# A nanobody interface on a Desulfovibrionaceae HPt domain

The nanobody covers a mostly helical surface of an HPt domain-containing protein from Desulfovibrionaceae. Leucines, a phenylalanine and a valine give this surface a hydrophobic character, alongside glutamates, small polar residues and the exposed backbone around a short loop.

Target sequence: MGCEQLEIAQRYLTDQLALSPIELGGFIKEVTNSLQVLMDRLDEAIDEGDFEEIIISAHTLKGCLGNLGLVEMSMVAKNIELGAQSTSPAHLGCYFMRLKRELACLL

Starting nanobody: EVQLVESGGGLVQPGRSLTLSCAASGSISKYNLAGWYRQAPGKQRELVAAISDSGTTYADSVKGRFTISRDNAKNSIYLQMNSLRPEDTALYYCARFDLSPYFQIYWGQGTQVTVSS

Modelled complex:
């Protein structure tokens, strides 16, 4: 089973950035490390009910995913940000688990 | 923090040329990747040209007319736009890419290019 999110990001970055295949691999590795850090921050913030940190982490994650061309995943992060801004915990866990599931092969 | 300052936009007649400049402060990325993007009214932002240590990329609509270049001593990138057409009318943005501590794209505020009689 291939990694759909990886394929989308690779194609998007190739089209938008003038990277060689070798540079693209290193670039993707650095980005996935960054995504893992952001996912861990958001997970912890949700566990602690720290809505201010949820907003910050989700906003940053939304931007990073969008910059990779992962539009659908960026919208999931946006829903987490919006939910936390309304101080409604509804669906935050579900949206986060979807991010975790969909991004697993990239991370 | 990186600051990007664009210049060179304006109102020009079809068929004329313009050079856009983008100066960056500070060190950005070990990949030294940068590009020009544009957004026309009612449209999504799109790539115009990108440059890295390994080469350049152009949108099909501008190939042969636009040239991206870089002056590392001045920490600047340029976009030479020849044979301008009305459909090139847009707000043009410079972008620089950074991987630390998180993947970020730094955008300039934009410079308006209007091609009209």
């Amino acid at each position: 089973m291939g990694c759909e999110q990886l394929e989308i990001a690779q194609r998007y970055l190739t089209d938008q950035l003038a990277l060689s295949p070798i540079e693209l691999g290193g670039f993707i590795k650095e980005v996935t490390n960054s995504l893992q850090v952001l996912m861990d921050r958001l997970d912890e913030a949700i566990d602690e009910g720290d809505f201010e940190e949820i907003i910050i982490s989700a906003h940053t994650l939304k931007g990073c995913l969008g910059n990779l061309g992962l539009v659908e995943m960026s919208m999931v992060a946006k829903n987490i940000e919006l939910g936390a801004q309304s101080t409604s915990p509804a669906h935050l866990g579900c949206y986060f688990m979807r991010l975790k599931r969909e991004l697993a092969c990239l991370l | 923090e990186v600051q990007l300052v664009e210049s060179g936009g304006g109102l020009v007649q079809p068929g004329r040329s313009l050079t856009l400049s983008c100066a960056a402060s500070g060190s950005i990325s070990k990949y030294n990747l940068a590009g020009w993007y544009r957004q026309a009214p009612g449209k999504q932002r799109e790539l115009v040209a990108a440059i890295s240590d390994s080469g350049t990329t152009y949108a099909d609509s501008v190939k042969g007319r636009f040239t991206i270049s870089r002056d590392n001593a001045k920490n600047s990138i340029y976009l030479q736009m020849n044979s301008l057409r009305p459909e090139d009318t847009a707000l043009y943005y410079c972008a620089r890419f950074d991987l630390s501590p998180y993947f970020q794209i730094y955008w300039g505020q934009g410079t308006q290019v209007t091609v009209s009689s």

Numbering is sequential along each chain and follows no antibody scheme. All structures and binding changes come from computational prediction, with nothing measured in the lab. Each mutant is compared with the working design, the best one up to that point.

## CDR1 and the neighboring CDR3 contacts

The first mutant combines L33R with Y102K and is expected to be a weaker binder than the start. Originally, binder L33 in CDR1 rests on target L17 and L19, while binder Y102 in CDR3 lies against target L38 and T60 and hydrogen-bonds to target R41. The mutant cannot be placed reliably, so its contacts offer no explanation and neither replacement can be singled out. The start remains the working design.

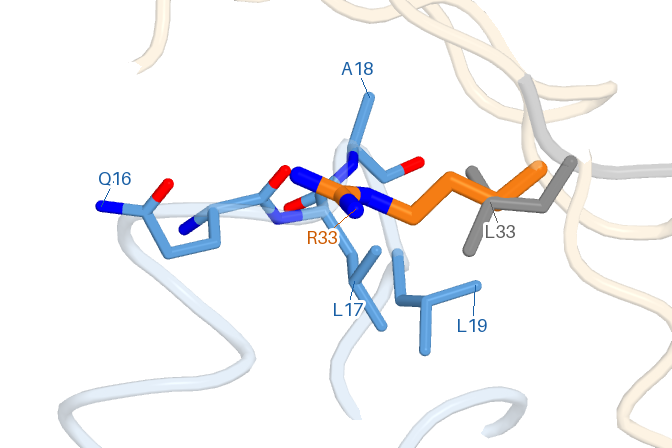
L33R, laid onto the earlier design's pose near target Q16, L17, A18 and L19, with the old side chain gray, the new one orange and target residues blue. In every panel, a dashed line is a polar contact in that particular model; some don't hold up in repeat predictions, and the text doesn't count them.

Pairing N32L with L33R is strongly favored by the calculation, and this mutant becomes the working design. Binder N32 has no persistent contact, whereas L32 lies against target F27 and E30. Binder R33 touches target L19, hydrogen-bonds to the backbone of target A18 and forms a salt bridge with target E23. The pose shifts, bringing binder W107 onto target L17. Binder K30 loses its salt bridge to target E30, binder Y31 its packing against target F27, and binder S54 its hydrogen bond to target E23. The new nonpolar contact and charge pairing plausibly outweigh these losses, though the gain belongs to the pair.

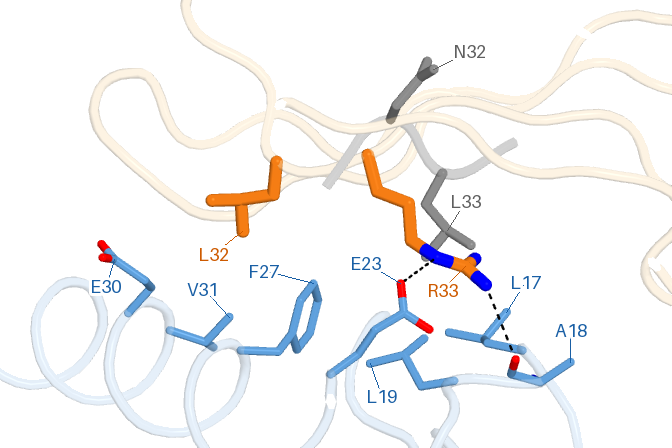
N32L and L33R beside target A18, L19, E23, F27 and E30.

R33A is expected to give a weaker binder and is not kept. Alanine makes none of the arginine's contacts, and nearby, binder W107 leaves target L17 while binder Y37 moves from target L17 to Q16. The arginine therefore appears to contribute in its own right.

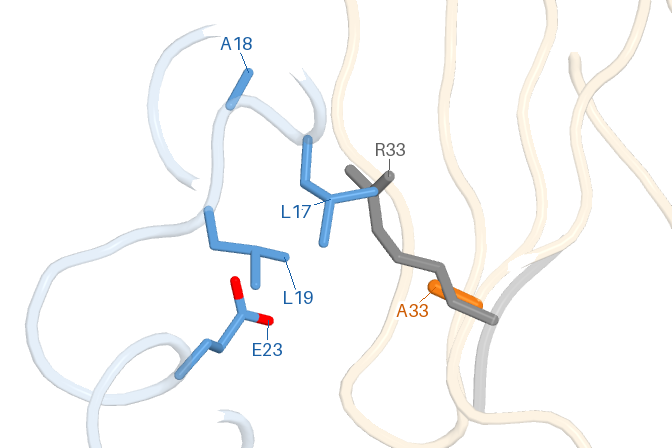
R33A near target L17, A18, L19 and E23.

## The patch around target L17 and F27

F97V, in CDR3, is favored by the calculation and is carried forward. The phenylalanine contacts target L17, L19 and F27, and valine retains L17 and F27. Binder R33 gains contact with target F27 while losing its hydrogen bond to the backbone of target A18. The smaller side chain may let its neighbors settle better against this patch.

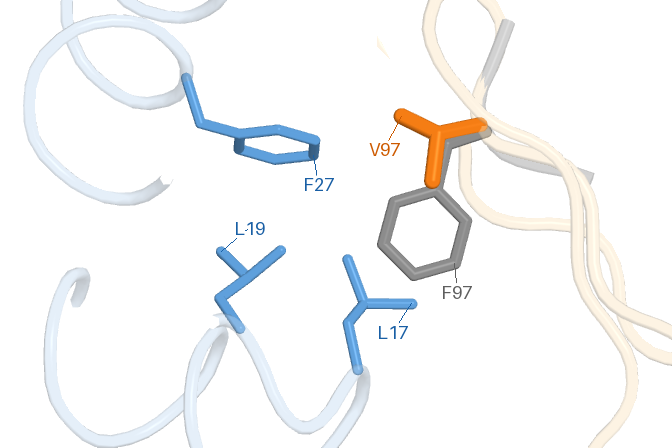
F97V beside target L17, L19 and F27.

With R33Y, the nanobody is expected to be a weaker binder, so arginine stays. Tyrosine preserves contact with target L19 and F27, but lacks the salt bridge to target E23 and the hydrogen bond that arginine now makes to the target L17 backbone. Binder Y102 also loses target L38. Nonpolar contact alone seems unable to stand in for the arginine's polar interactions.

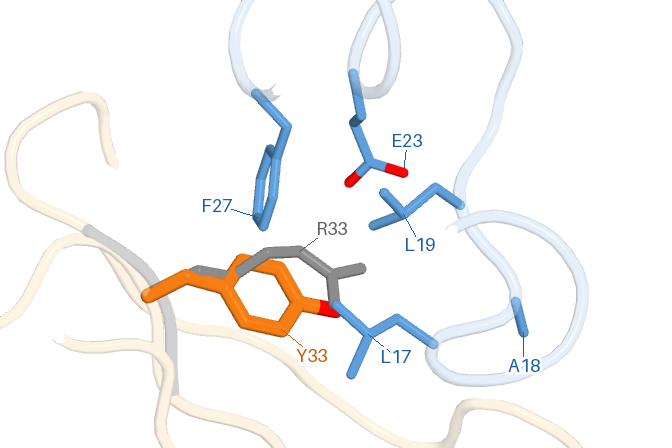
R33Y near target L17, L19, E23 and F27.

The calculation disfavors V97L, and valine is retained. Both side chains touch target L17 and F27, so the contacts do not explain the difference. Leucine's extra bulk may fit less well.

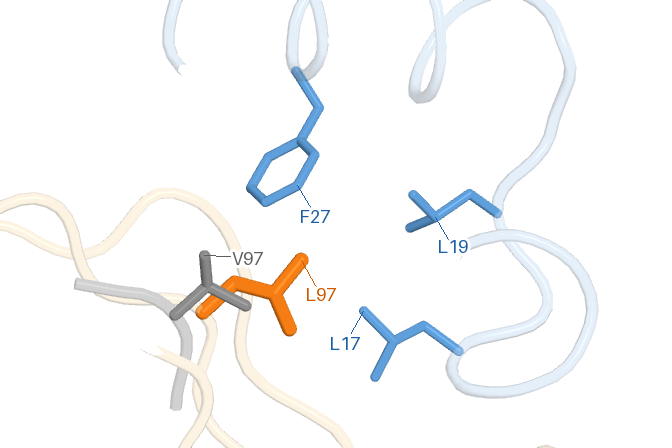
V97L beside target L17, L19 and F27.

The mutant carrying R33F and I105F is expected to be a much weaker binder and is set aside. Of the arginine's partners, binder F33 keeps only target L19, while target E23 takes a hydrogen bond from binder T57. Binder F105 retains the isoleucine's contact with target L17 and adds target L13. The missing salt bridge is a plausible cause, but the two replacements cannot be separated here.

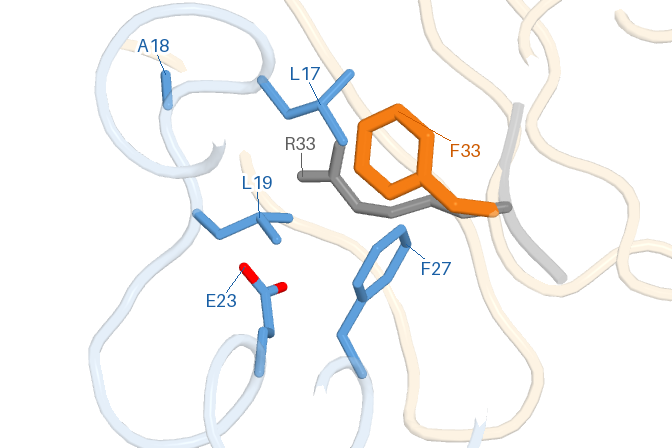
R33F near target L17, L19, E23 and F27.

## CDR3 against the target helices

R33H together with F103Q is strongly disfavored by the calculation, leaving the working design unchanged. In that design, binder F103 sits among target L13, V31, C64, N67 and L68, and its backbone hydrogen-bonds to target S34. No dependable pose emerges for the mutant. On chemical grounds, polar glutamine is a poor match for this largely hydrophobic site, and histidine lacks the reach and steady charge of arginine.

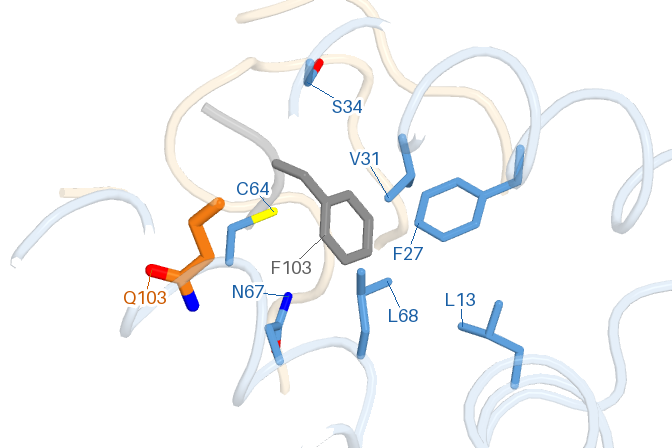
F103Q among target L13, V31, S34, C64, N67 and L68.

Combining R33M with F103I is expected to give a much weaker binder, and neither is adopted. Binder M33 only grazes target L17 and L19 and forms no salt bridge. Binder I103 contacts target F27, V31 and C64 but misses target L13, N67 and L68, which the ring reaches. Binder I105 loses target L17, and the backbone hydrogen bond to target S34 passes to binder P101. Both new residues are hydrophobic, which suggests that charge, shape or both also matter.

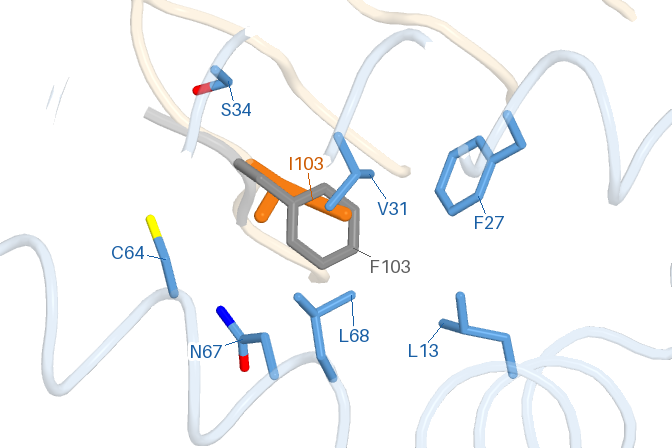
F103I among target L13, F27, V31, C64, N67 and L68.

The single replacement I105S is strongly disfavored by the calculation, so isoleucine remains. Serine gives up contact with target L17 and hydrogen-bonds to target N67 instead. That bond apparently does not repay the loss of nonpolar cover over the leucine.

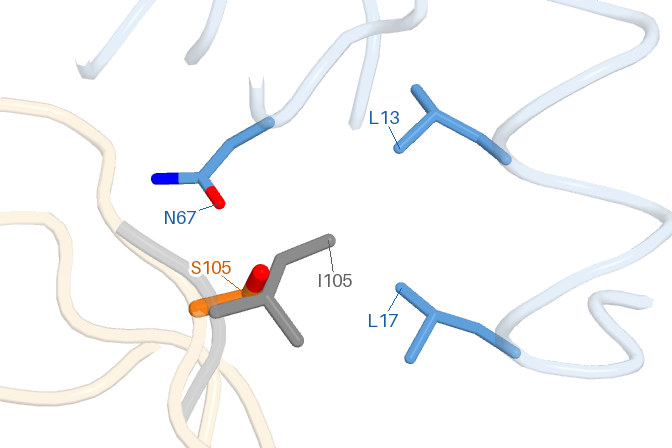
I105S near target L13, L17 and N67.

V97I is expected to yield a weaker binder and is dropped. Isoleucine touches target L17 and F27 just as valine does, leaving the result unexplained by contacts. With phenylalanine, leucine and isoleucine all faring worse than valine, limited space is a reasonable inference.

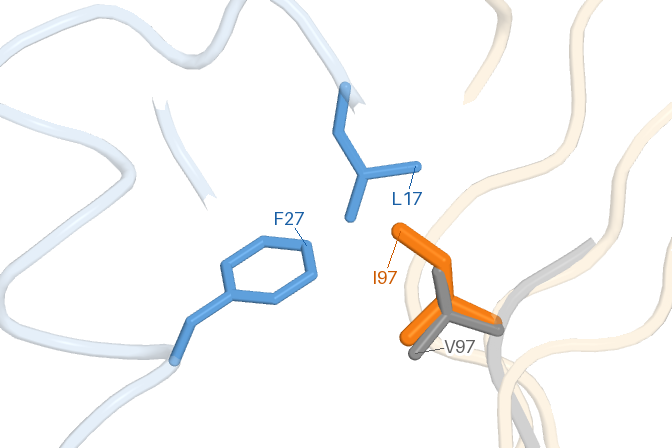
V97I beside target L17 and F27.

The Y102K mutant is expected to be a stronger binder and becomes the working design. Tyrosine lies against target L38 and T60, whereas lysine runs along target T60, G63 and C64. Binder L99 gains contact and a backbone hydrogen bond with target S34. Binder F103 switches its backbone hydrogen bond from target S34 to N67 and leaves target C64. The lysine forms no salt bridge, so the benefit may come from a flexible chain that lets CDR3 reseat. Both replacements from the disfavored first mutant are now present, suggesting that their effect depends on the accompanying residues at binder positions 32 and 97.

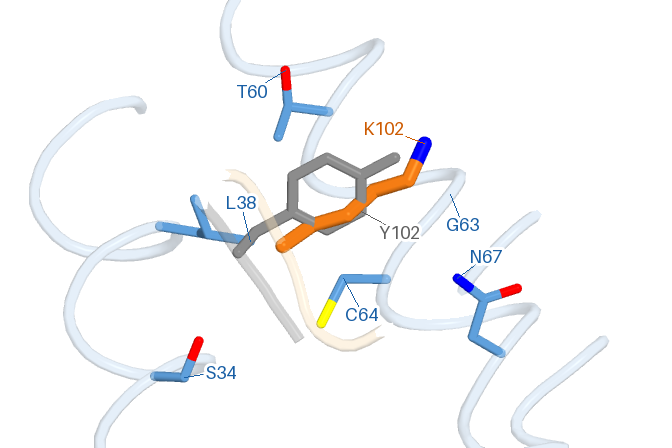
Y102K near target S34, L38, T60, G63, C64 and N67.

## CDR1 and CDR3 around target F27

The calculation strongly disfavors V97P, and valine stays. The valine contacts target L17 and F27, but the proline mutant has no trustworthy placement to compare. Although similar in size, proline restricts the backbone and removes an amide hydrogen, which may distort the base of CDR3.

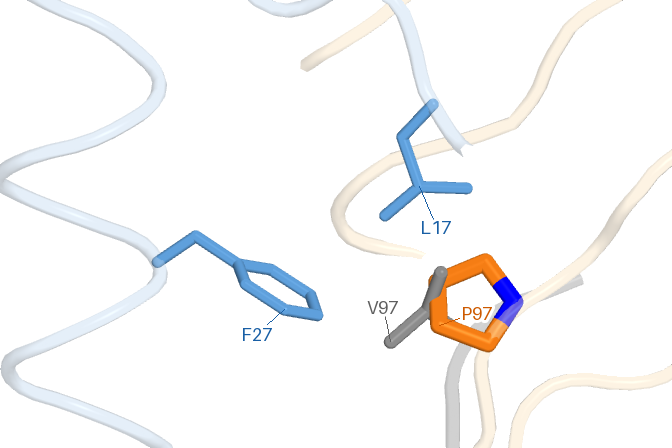
V97P beside target L17 and F27.

With L32W and L99K, the nanobody is expected to be a much weaker binder, and both are discarded. Binder L32 touches target F27 and E30, while tryptophan lies toward target L19, E23 and F27. Binder L99 contacts target E30, V31 and S34, whereas lysine holds no lasting contact. Binder P101 and K102 gain backbone hydrogen bonds, but binder R33, K102 and F103 lose target F27, C64 and L13, respectively. Added bulk at 32, lost packing at 99 or both could be responsible.

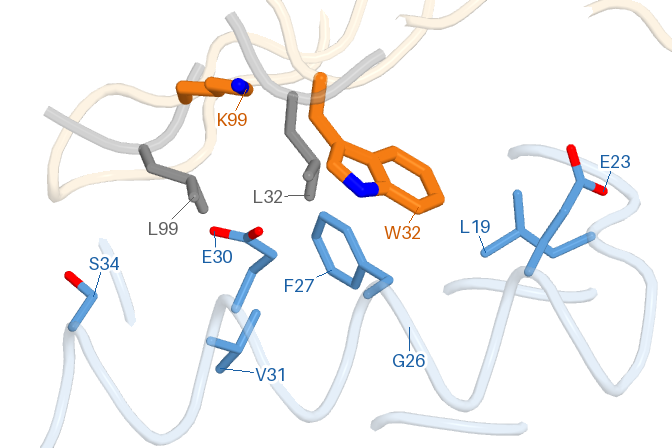
L32W and L99K near target L19, E23, F27, E30, V31 and S34.

L32N combined with V97R is strongly disfavored by the calculation, so the working design stands. The original side chains both touch target F27, with binder L32 also meeting target E30 and binder V97 meeting target L17. The mutant's pose is too uncertain to assign contacts. Restoring asparagine probably removes useful packing, and arginine would bring a large, charged group to a nonpolar patch.

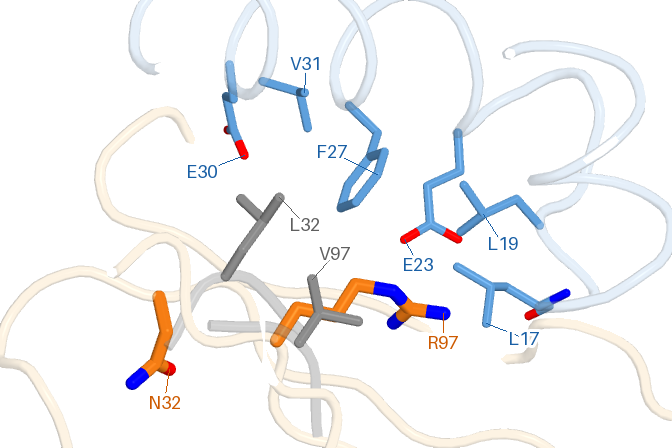
L32N and V97R near target L17, L19, F27 and E30.

R33I is expected to produce a much weaker binder and is not retained. Arginine lies across target L19 and F27 and pairs with target E23, while isoleucine merely brushes L19. Binder T57 picks up a hydrogen bond to target E23, and binder K102 loses target G63. As with alanine and tyrosine, the result points to a need for both reach and positive charge.

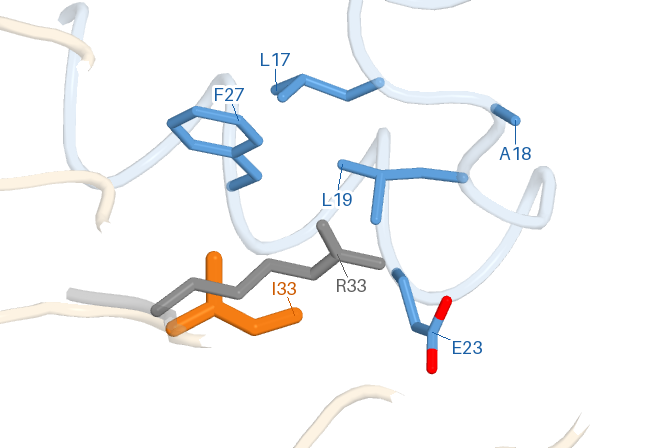
R33I near target L17, L19, E23 and F27.

## The interface as a whole

The best design carries N32L, L33R, F97V and Y102K. It is expected to be a much stronger binder than the start, and its interface is predicted with confidence.

Final nanobody: EVQLVESGGGLVQPGRSLTLSCAASGSISKYLRAGWYRQAPGKQRELVAAISDSGTTYADSVKGRFTISRDNAKNSIYLQMNSLRPEDTALYYCARVDLSPKFQIYWGQGTQVTVSS

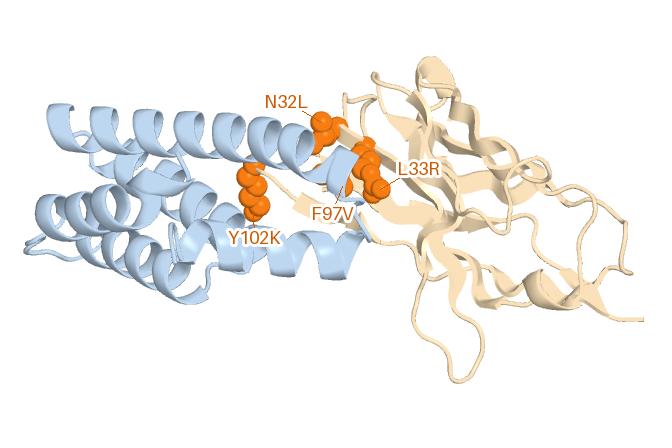
The final complex, with the target pale blue, the binder pale orange and side chains that differ from the start as orange spheres.

The predictions favor a binder that covers target L17 and F27 with well-sized hydrophobic side chains and pairs a positive charge with target E23. In CDR1, this means leucine at 32 and arginine at 33, whose long chain also covers target L19 and F27. In CDR3, it means compact valine at 97, isoleucine at 105 over target L17, and lysine in place of tyrosine at 102 once the other replacements are present. Leucine at 99 and phenylalanine at 103 extend the contact across the helices, although each is replaced only alongside another residue. Binder framework residues Y37 and R45 add hydrogen bonds to the backbone of target L17 and Q16.

The calculation disfavors giving up the arginine at binder position 33, placing larger side chains or proline at 97, and trading nonpolar contact at 105 for a small polar residue.